The target is an SRPBCC domain-containing protein from Pontibacter, taken here as this sequence: MQQKLIVTDQIKITAPAEKVWEVLTNPFYMRQWEEMPENFGDAHLQPGSIIEWEGFSRLTVTDFEPGKKLVLDVYLPTVELAPAAYDVSYLFELDEKDGSTQLNLTIGDFAPLPNAQGYYDMSVTFAANVTQKIKSLAEAIV

The starting design is a 63-residue minibinder: MKNLDEEEIKERYVKIAKESGSSFFLLLAAYDLSIKAKREGKSPYEFFSAPKMKRIFKAVFEN

Predicted complex (target, then binder):
């Protein structure tokens, strides 16, 4: 029996969804909540955008609903599994109400990966840190 | 270089991820390679060629 290993985190951001979306998709802001590869560039993310640490991991934008939903599919070439053997993604969802935005972050499923518990435990820490950074950045844009 | 079991390796990677200052996605790859090296009885440096990866490995195994 396989149990899922999925991280969920949420945070209320006192800013409109369009500002949160800028923080999620503009490389100027993205570099402030995550270290990016040197060749990442300055273009906003769009459907099919790729962020790659060559030989170590690749993120692909596989769903893109401006101001609402961003999905980054994860490929891990260092894991000795075919990509079809796992389906790991970062899912960012925004819900704006009364000028504030709730950000939901969902990461996983890590269960099919070797070392799944380590991936899960590290991602719990990542989610807590990155949602706070995204909140601070979005609220400062005004 | 410290001789860590797999749980100790995991705990050190979780601590580094919590302290933020390294790429999370490189940390995931480094963690996986560290466990692979441990299980194969090999030096973790056999799997790390990039300077950023070697710095992560040093933080985990040489502190």
């Amino acid at each position: 029996m396989q149990q899922k290993l999925i991280v969920t985190d949420q945070i209320k951001i006192t800013a409109p969804a369009e500002k949160v979306w800028e923080v999620l998709t503009n490389p100027f802001y993205m570099r402030q909540w995550e270290e990016m590869p040197e060749n990442f560039g300055d273009a906003h993310l769009q459907p099919g955008s790729i962020i790659e640490w060559e030989g170590f991991s690749r993120l692909t934008v596989t769903d893109f609903e401006p101001g609402k939903k961003l999905v980054l599919d994860v490929y891990l070439p260092t894991v000795e599994l075919a990509p079809a053997a796992y389906d790991v993604s970062y899912l960012f969802e925004l819900d704006e109400k009364d000028g504030s935005t709730q950000l939901n972050l969902t990461i996983g499923d890590f269960a099919p990966l070797p070392n799944a518990q380590g991936y899960y435990d590290m991602s719990v820490t990542f989610a807590a840190n990155v949602t706070q950074k995204i909140k601070s950045l979005a609220e400062a844009i005004v | 270089m410290k001789n860590l079991d797999e749980e100790e390796i995991k705990e050190r990677y979780v601590k580094i991820a919590k302290e933020s200052g390294s790429s999370f996605f490189l940390l995931l790859a480094a963690y996986d390679l560290s466990i692979k090296a441990k299980r194969e009885g090999k030096s973790p440096y056999e799997f790390f060629s990039a300077p950023k990866m070697k710095r992560i490995f040093k933080a985990v195994f040489e502190n």

The site on the target has a helical wall bearing Tyr119, Asp121, Met122, Thr125 and Phe126, and strands that contribute Trp53, Phe56, Ser57, Leu59 and Tyr90. Target loops add Glu34, Glu35, Thr78, Glu80 and Asn115. The binder meets this surface mainly with its first and second helices.

Every structure and every effect on binding described here is computed, not measured. Each candidate is made from, and compared with, the baseline, meaning the best design so far.

The binder's Phe25, in the second helix, rests against target Glu34, Trp53, Leu59 and Tyr90. True or false: p.Phe25Glu would boost affinity for the target?

Result: True, predicted affinity goes up, and this candidate becomes the baseline. Glu25 still touches target Trp53 and Tyr90, and now hydrogen bonds to Ser57 and Tyr90. The likely lesson is that this aromatic-looking pocket holds hydroxyl groups, which a carboxylate can satisfy and a phenyl ring cannot.

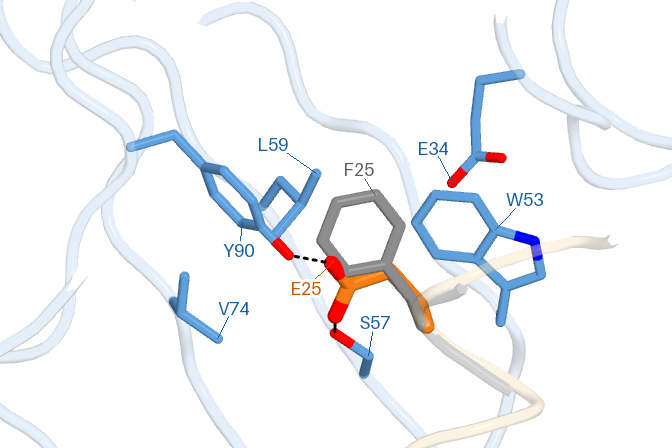
Binder p.Phe25Glu, with the old side chain gray, the new one orange, and target residues including Trp53, Ser57 and Tyr90 blue. Dashes in these pictures mark polar contacts in a single prediction; only those that persist from model to model count as bonds in the text.

Now p.Glu25Tyr puts a phenol in place of that glutamate, the partner of target Ser57 and Tyr90. What do you predict for complex formation?

Result: It is predicted to be disfavored, so Glu25 stays. Tyr25 lies against target Glu34, Leu59 and Tyr90 without the hydrogen bonds. Its hydroxyl, at the tip of a rigid ring, probably cannot sit where the carboxylate does.

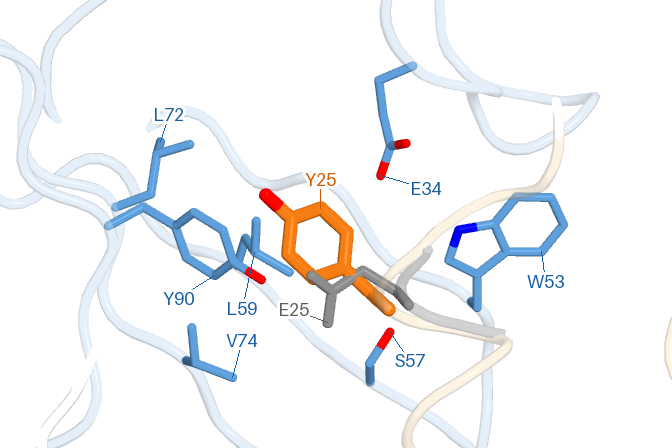
Binder p.Glu25Tyr among target Glu34, Trp53, Ser57, Leu59 and Tyr90.

In the binder's first helix, Lys10 touches target Gly118 and forms a salt bridge with Asp121. True or false: the p.Lys10Ala candidate binds less tightly than the baseline?

Result: True, it is predicted to bind far less tightly, and Lys10 is retained. Ala10 makes no lasting contact with the target, and binder Leu26 loses touch with target Trp53. A methyl group has neither reach nor charge, so the missing salt bridge is a likely cause.

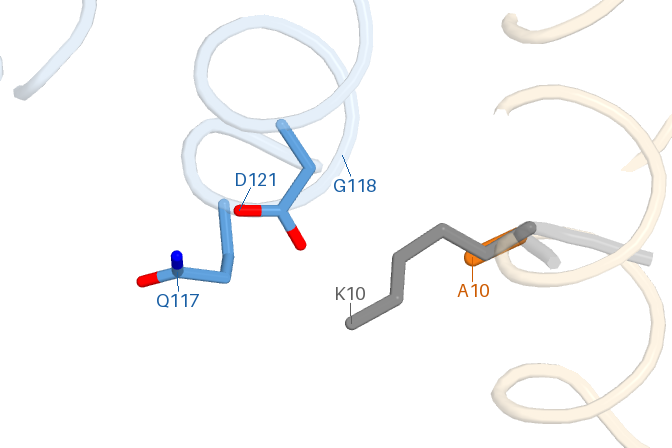
Binder p.Lys10Ala beside target Gln117, Gly118 and Asp121.

Asp32, in the binder's second helix, hydrogen bonds to target Asn115. Can you tell me whether p.Asp32Glu makes this a weaker binder?

Result: Not weaker; stronger, in fact, by the prediction, and Glu32 joins the baseline. It keeps the bond to target Asn115, adds a hydrogen bond to Tyr119, and nestles against Thr78, Val79 and Tyr119. The charge is unchanged, which suggests that the extra methylene supplies useful reach.

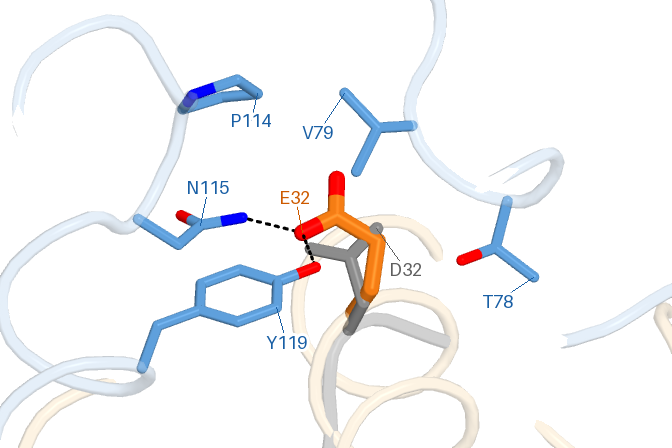
Binder p.Asp32Glu with target Thr78, Val79, Asn115 and Tyr119.

Take p.Ala17Gly and p.Arg39Leu together. Binder Ala17, in the first helix, touches target Thr125, while binder Arg39, in the second, hydrogen bonds to target Asn115. Which word fits this candidate's binding: stronger or weaker?

Result: Weaker, as modelled, and neither replacement is kept. Gly17 has a backbone hydrogen bond to target Asn129 but no contact with Thr125, and Leu39 finds no steady partner. Lost packing, glycine's poor fit to helices or the lost arginine bond could each contribute, and this pair cannot separate them.

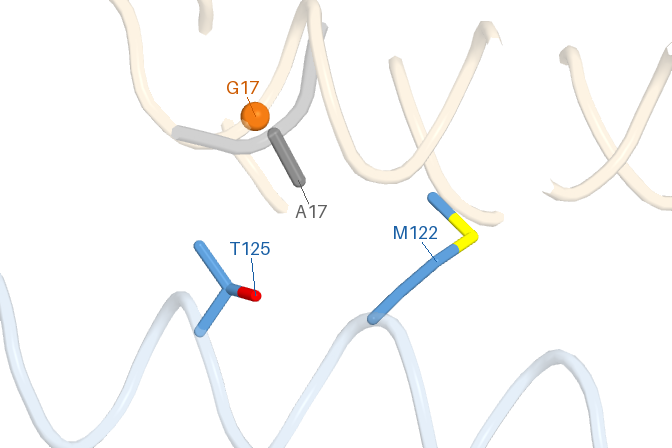
Binder p.Ala17Gly near target Met122 and Thr125.

Binder Glu32 touches target Thr78 and Val79 and hydrogen bonds to Asn115 and Tyr119. Would you keep a p.Glu32Trp candidate or drop it?

Result: Drop it; predicted binding suffers. Trp32 contacts target Thr78, Val79 and Pro114 and hydrogen bonds to the Thr78 backbone, but gives up Asn115 and Tyr119. The larger surface apparently does not repay the loss of those polar partners.

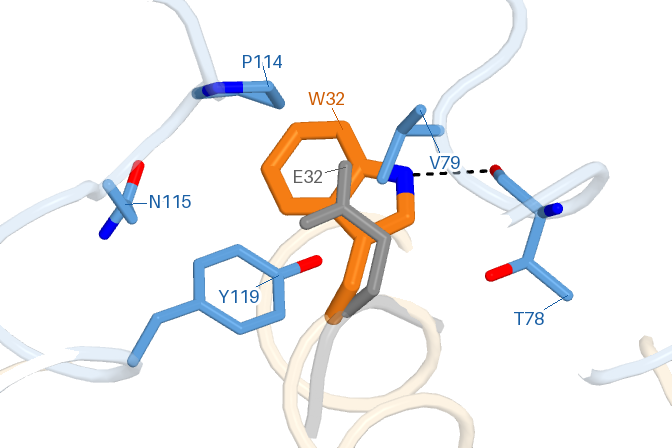
Binder p.Glu32Trp with target Thr78, Val79, Pro114, Asn115 and Tyr119.

A turn further along the binder's second helix, Ile35 leans on target Asn115. True or false: p.Ile35Leu would raise affinity?

Result: False; computed affinity stays about level, and the baseline stands. Leu35 touches the same asparagine, so branching seems to matter little here.

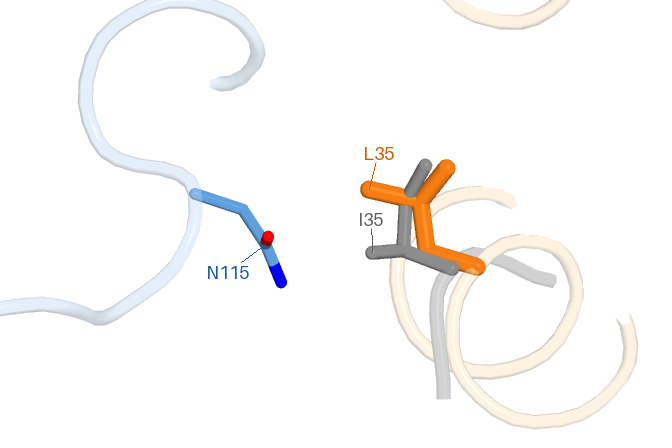
Binder p.Ile35Leu beside target Asn115.

At the start of that helix, binder Phe24 sits against target Met122, Ser123 and Phe126, its backbone hydrogen bonded to Glu34. How do you expect p.Phe24Trp to affect complex formation?

Result: It is predicted to be strongly disfavored, so Phe24 remains. Trp24 keeps the backbone bond and touches target Tyr90, Ser123 and Phe126, but both it and binder Val14 lose target Met122. Binder Glu25 also ends up near the like-charged target Glu34. The indole may be too bulky, shifting the binder in its seat.

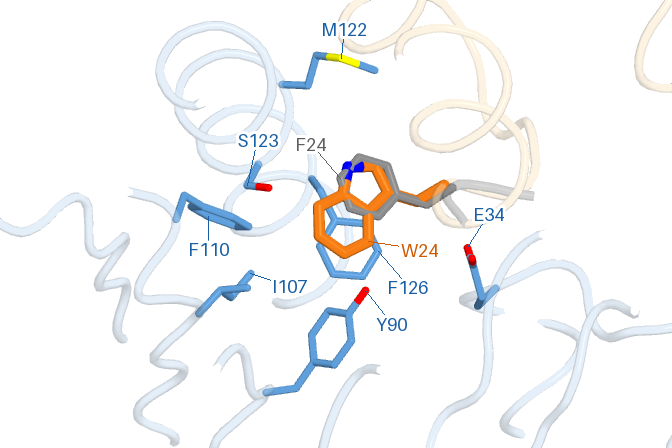
Binder p.Phe24Trp among target Glu34, Tyr90, Met122, Ser123 and Phe126.

Return to binder Ala17, whose methyl group meets target Thr125. True or false: the p.Ala17Val candidate holds the target less tightly than the baseline does?

Result: False; it is predicted to bind more tightly, and Val17 is carried forward. Valine reaches target Met122 and Phe126 as well as Thr125, probably filling hydrophobic space that alanine leaves open.

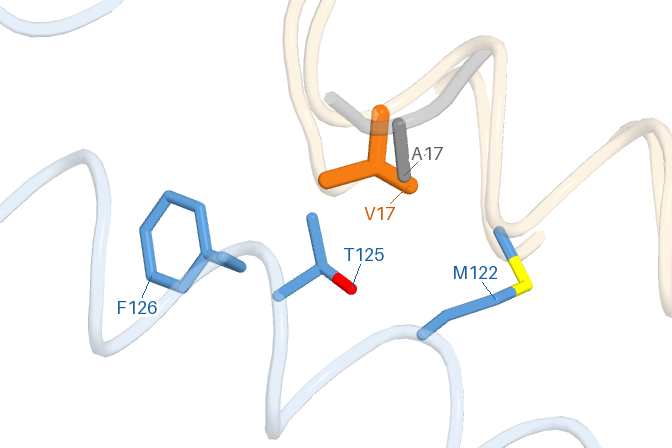
Binder p.Ala17Val with target Met122, Thr125 and Phe126.

Tyr31, in the binder's second helix, lies across target Asn115, Gly118 and Met122. Might p.Tyr31Leu make the binder weaker?

Result: Yes, a weaker binder in the prediction, and Tyr31 stays. Leu31 keeps target Gly118 and Met122 but misses Asn115. Elsewhere, binder Lys10 loses its salt bridge to target Asp121, and binder Glu32 its packing against target Tyr119. The broad ring may help to position its neighbors too.

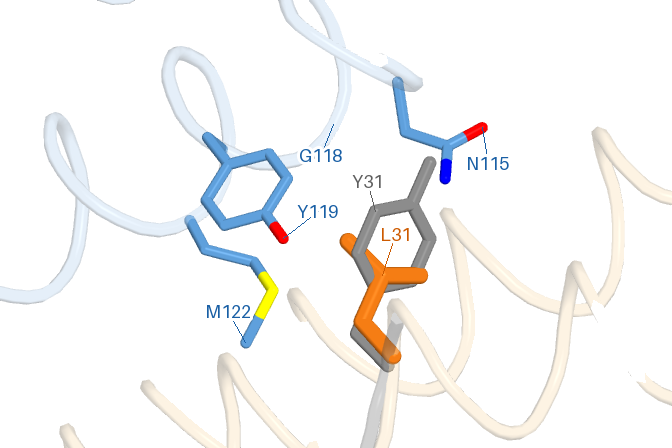
Binder p.Tyr31Leu with target Asn115, Gly118, Tyr119 and Met122.

With p.Tyr31Asp, the same ring over target Asn115, Gly118 and Met122 gives way to a short acid. Pick the word for its binding: stronger or weaker?

Result: Much weaker, as computed, and the baseline is unchanged. The binder cannot be placed reliably on the target, so there are no contacts to interpret. Plausibly, aspartate both removes the ring's packing and brings a charge to a largely nonpolar patch.

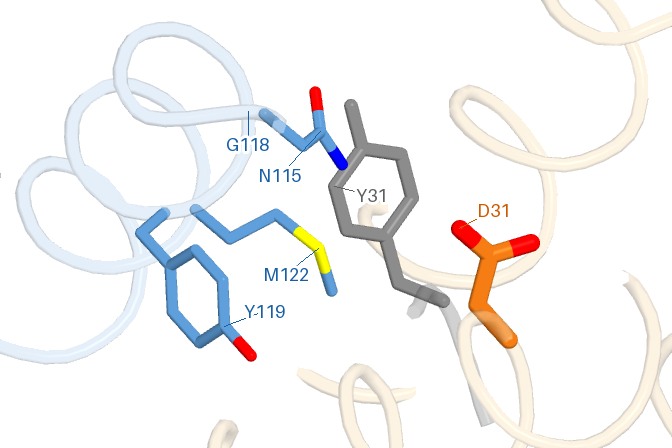
Binder p.Tyr31Asp with target Asn115, Gly118, Tyr119 and Met122.

Consider p.Ile35Leu again, now on a baseline containing Val17, where binder Ile35 still touches target Asn115. Keep it or drop it?

Result: Either way; predicted binding hardly shifts, and the baseline retains Ile35. Leucine again makes the same contact, which suggests the isomers are interchangeable here.

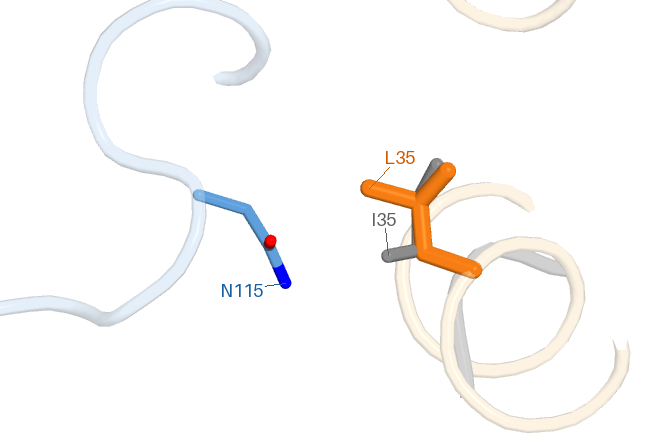
Binder p.Ile35Leu next to target Asn115.

Binder Ser22, in a loop, only grazes target Glu35, while binder Phe24 sits among target Tyr90, Met122, Ser123 and Phe126. True or false: p.Ser22Asp together with p.Phe24Leu would boost affinity?

Result: False; modelled affinity stays roughly level, and neither is adopted. Leu24 keeps the backbone bond to target Glu34 and its packing partners except Ser123. Asp22 brings negative charge close to target Glu35, and binder Ser23 stops packing against that glutamate. Leucine seems tolerable, although the replacements could have offsetting effects.

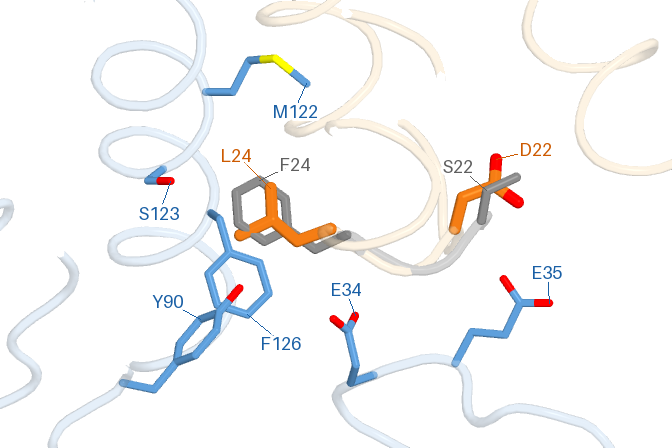
Binder p.Ser22Asp and p.Phe24Leu with target Glu34, Glu35, Tyr90, Met122 and Phe126.

Now pair p.Ser22Glu, at that same position skirting target Glu35, with p.Phe48Ser, which replaces a binder loop residue resting on target Phe56. What is your prediction for complex formation?

Result: It is predicted to be favored, and both replacements enter the baseline. Glu22 only brushes target Glu34 and Glu35, and Ser48 scarcely reaches target Phe56, which binder Ala50 now contacts. Binder Ser23 loses its backbone hydrogen bond to target Glu35. These contacts do not explain the gain, and neither replacement can be credited alone.

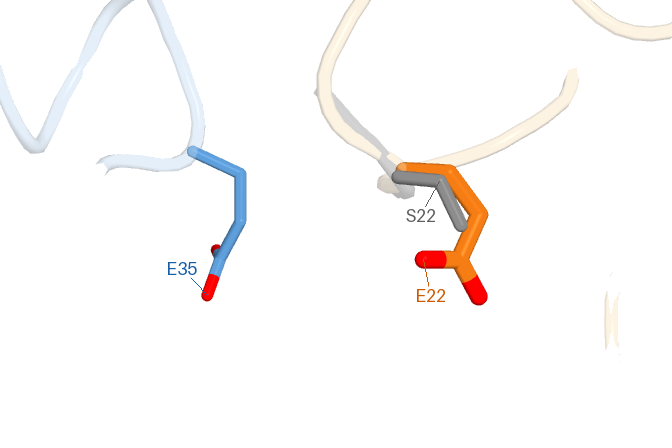
Binder p.Ser22Glu near target Glu35.

The binder's loop residue Ser23 now touches target Glu35 and Trp53, hydrogen bonding to the latter. True or false: the p.Ser23Asn candidate binds less tightly than the baseline?

Result: False; predicted binding is roughly equal, and Ser23 stays. Asn23 hydrogen bonds to target Glu34 and the Glu35 backbone, and still touches Trp53 without bonding to it. This looks like an even trade, perhaps because each new polar contact displaces water.

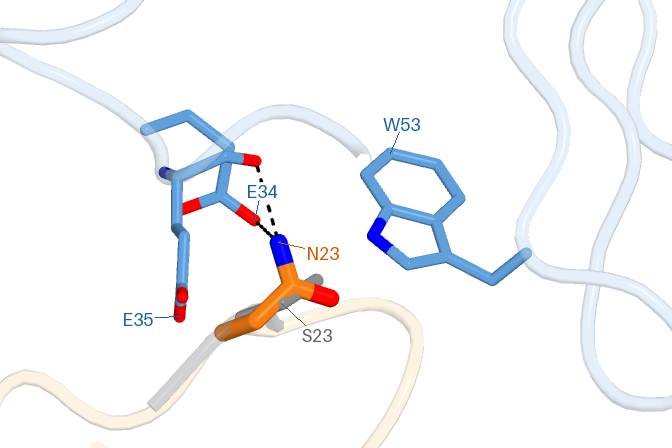
Binder p.Ser23Asn with target Glu34, Glu35 and Trp53.

Lys18, in the binder's first helix, lies against target Thr125. Would you say that p.Lys18Thr makes a weaker binder?

Result: Not weaker, just about equivalent as computed, so Lys18 remains. Thr18 touches target Asn129 instead, while binder Val17 loses its backbone hydrogen bond to that residue. This lysine has no salt bridge to lose, which may be why it is replaceable.

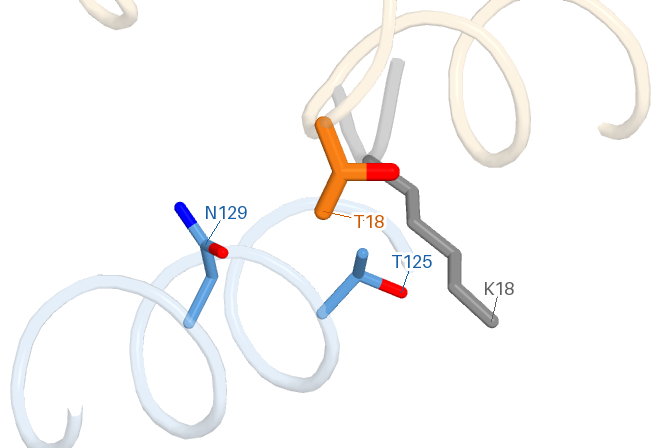
Binder p.Lys18Thr beside target Thr125 and Asn129.

The best design of the series carries p.Ala17Val, p.Ser22Glu, p.Phe25Glu, p.Asp32Glu and p.Phe48Ser. It is predicted to bind far better than the start, with a confidently modelled interface.

Its sequence is: MKNLDEEEIKERYVKIVKESGESFELLLAAYELSIKAKREGKSPYEFSSAPKMKRIFKAVFEN

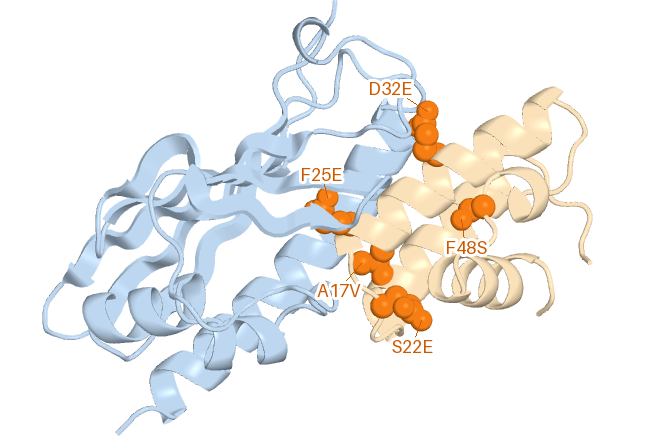
The whole final complex, with the target pale blue, the binder pale orange, and side chains that differ from the start as orange spheres.

So what does this target want from a binder? The predictions favor well-placed polar groups: a lysine at binder position 10 to pair with target Asp121, a glutamate at 25 for the hydroxyls of target Ser57 and Tyr90, and a glutamate at 32, long enough to reach both target Asn115 and Tyr119. Around target Met122 they favor fitted nonpolar packing, with valine at binder position 17, a tyrosine ring at 31, and phenylalanine, or possibly leucine, at 24.

Binder positions 18, 23 and 35 appear tolerant of the replacements tried, while Glu22 and Ser48 are supported only as a pair. The predictions argue against tryptophan at 24 or 32, aromatic rings at 25, alanine at 10, leucine or especially aspartate at 31, and glycine at 17 combined with leucine at 39.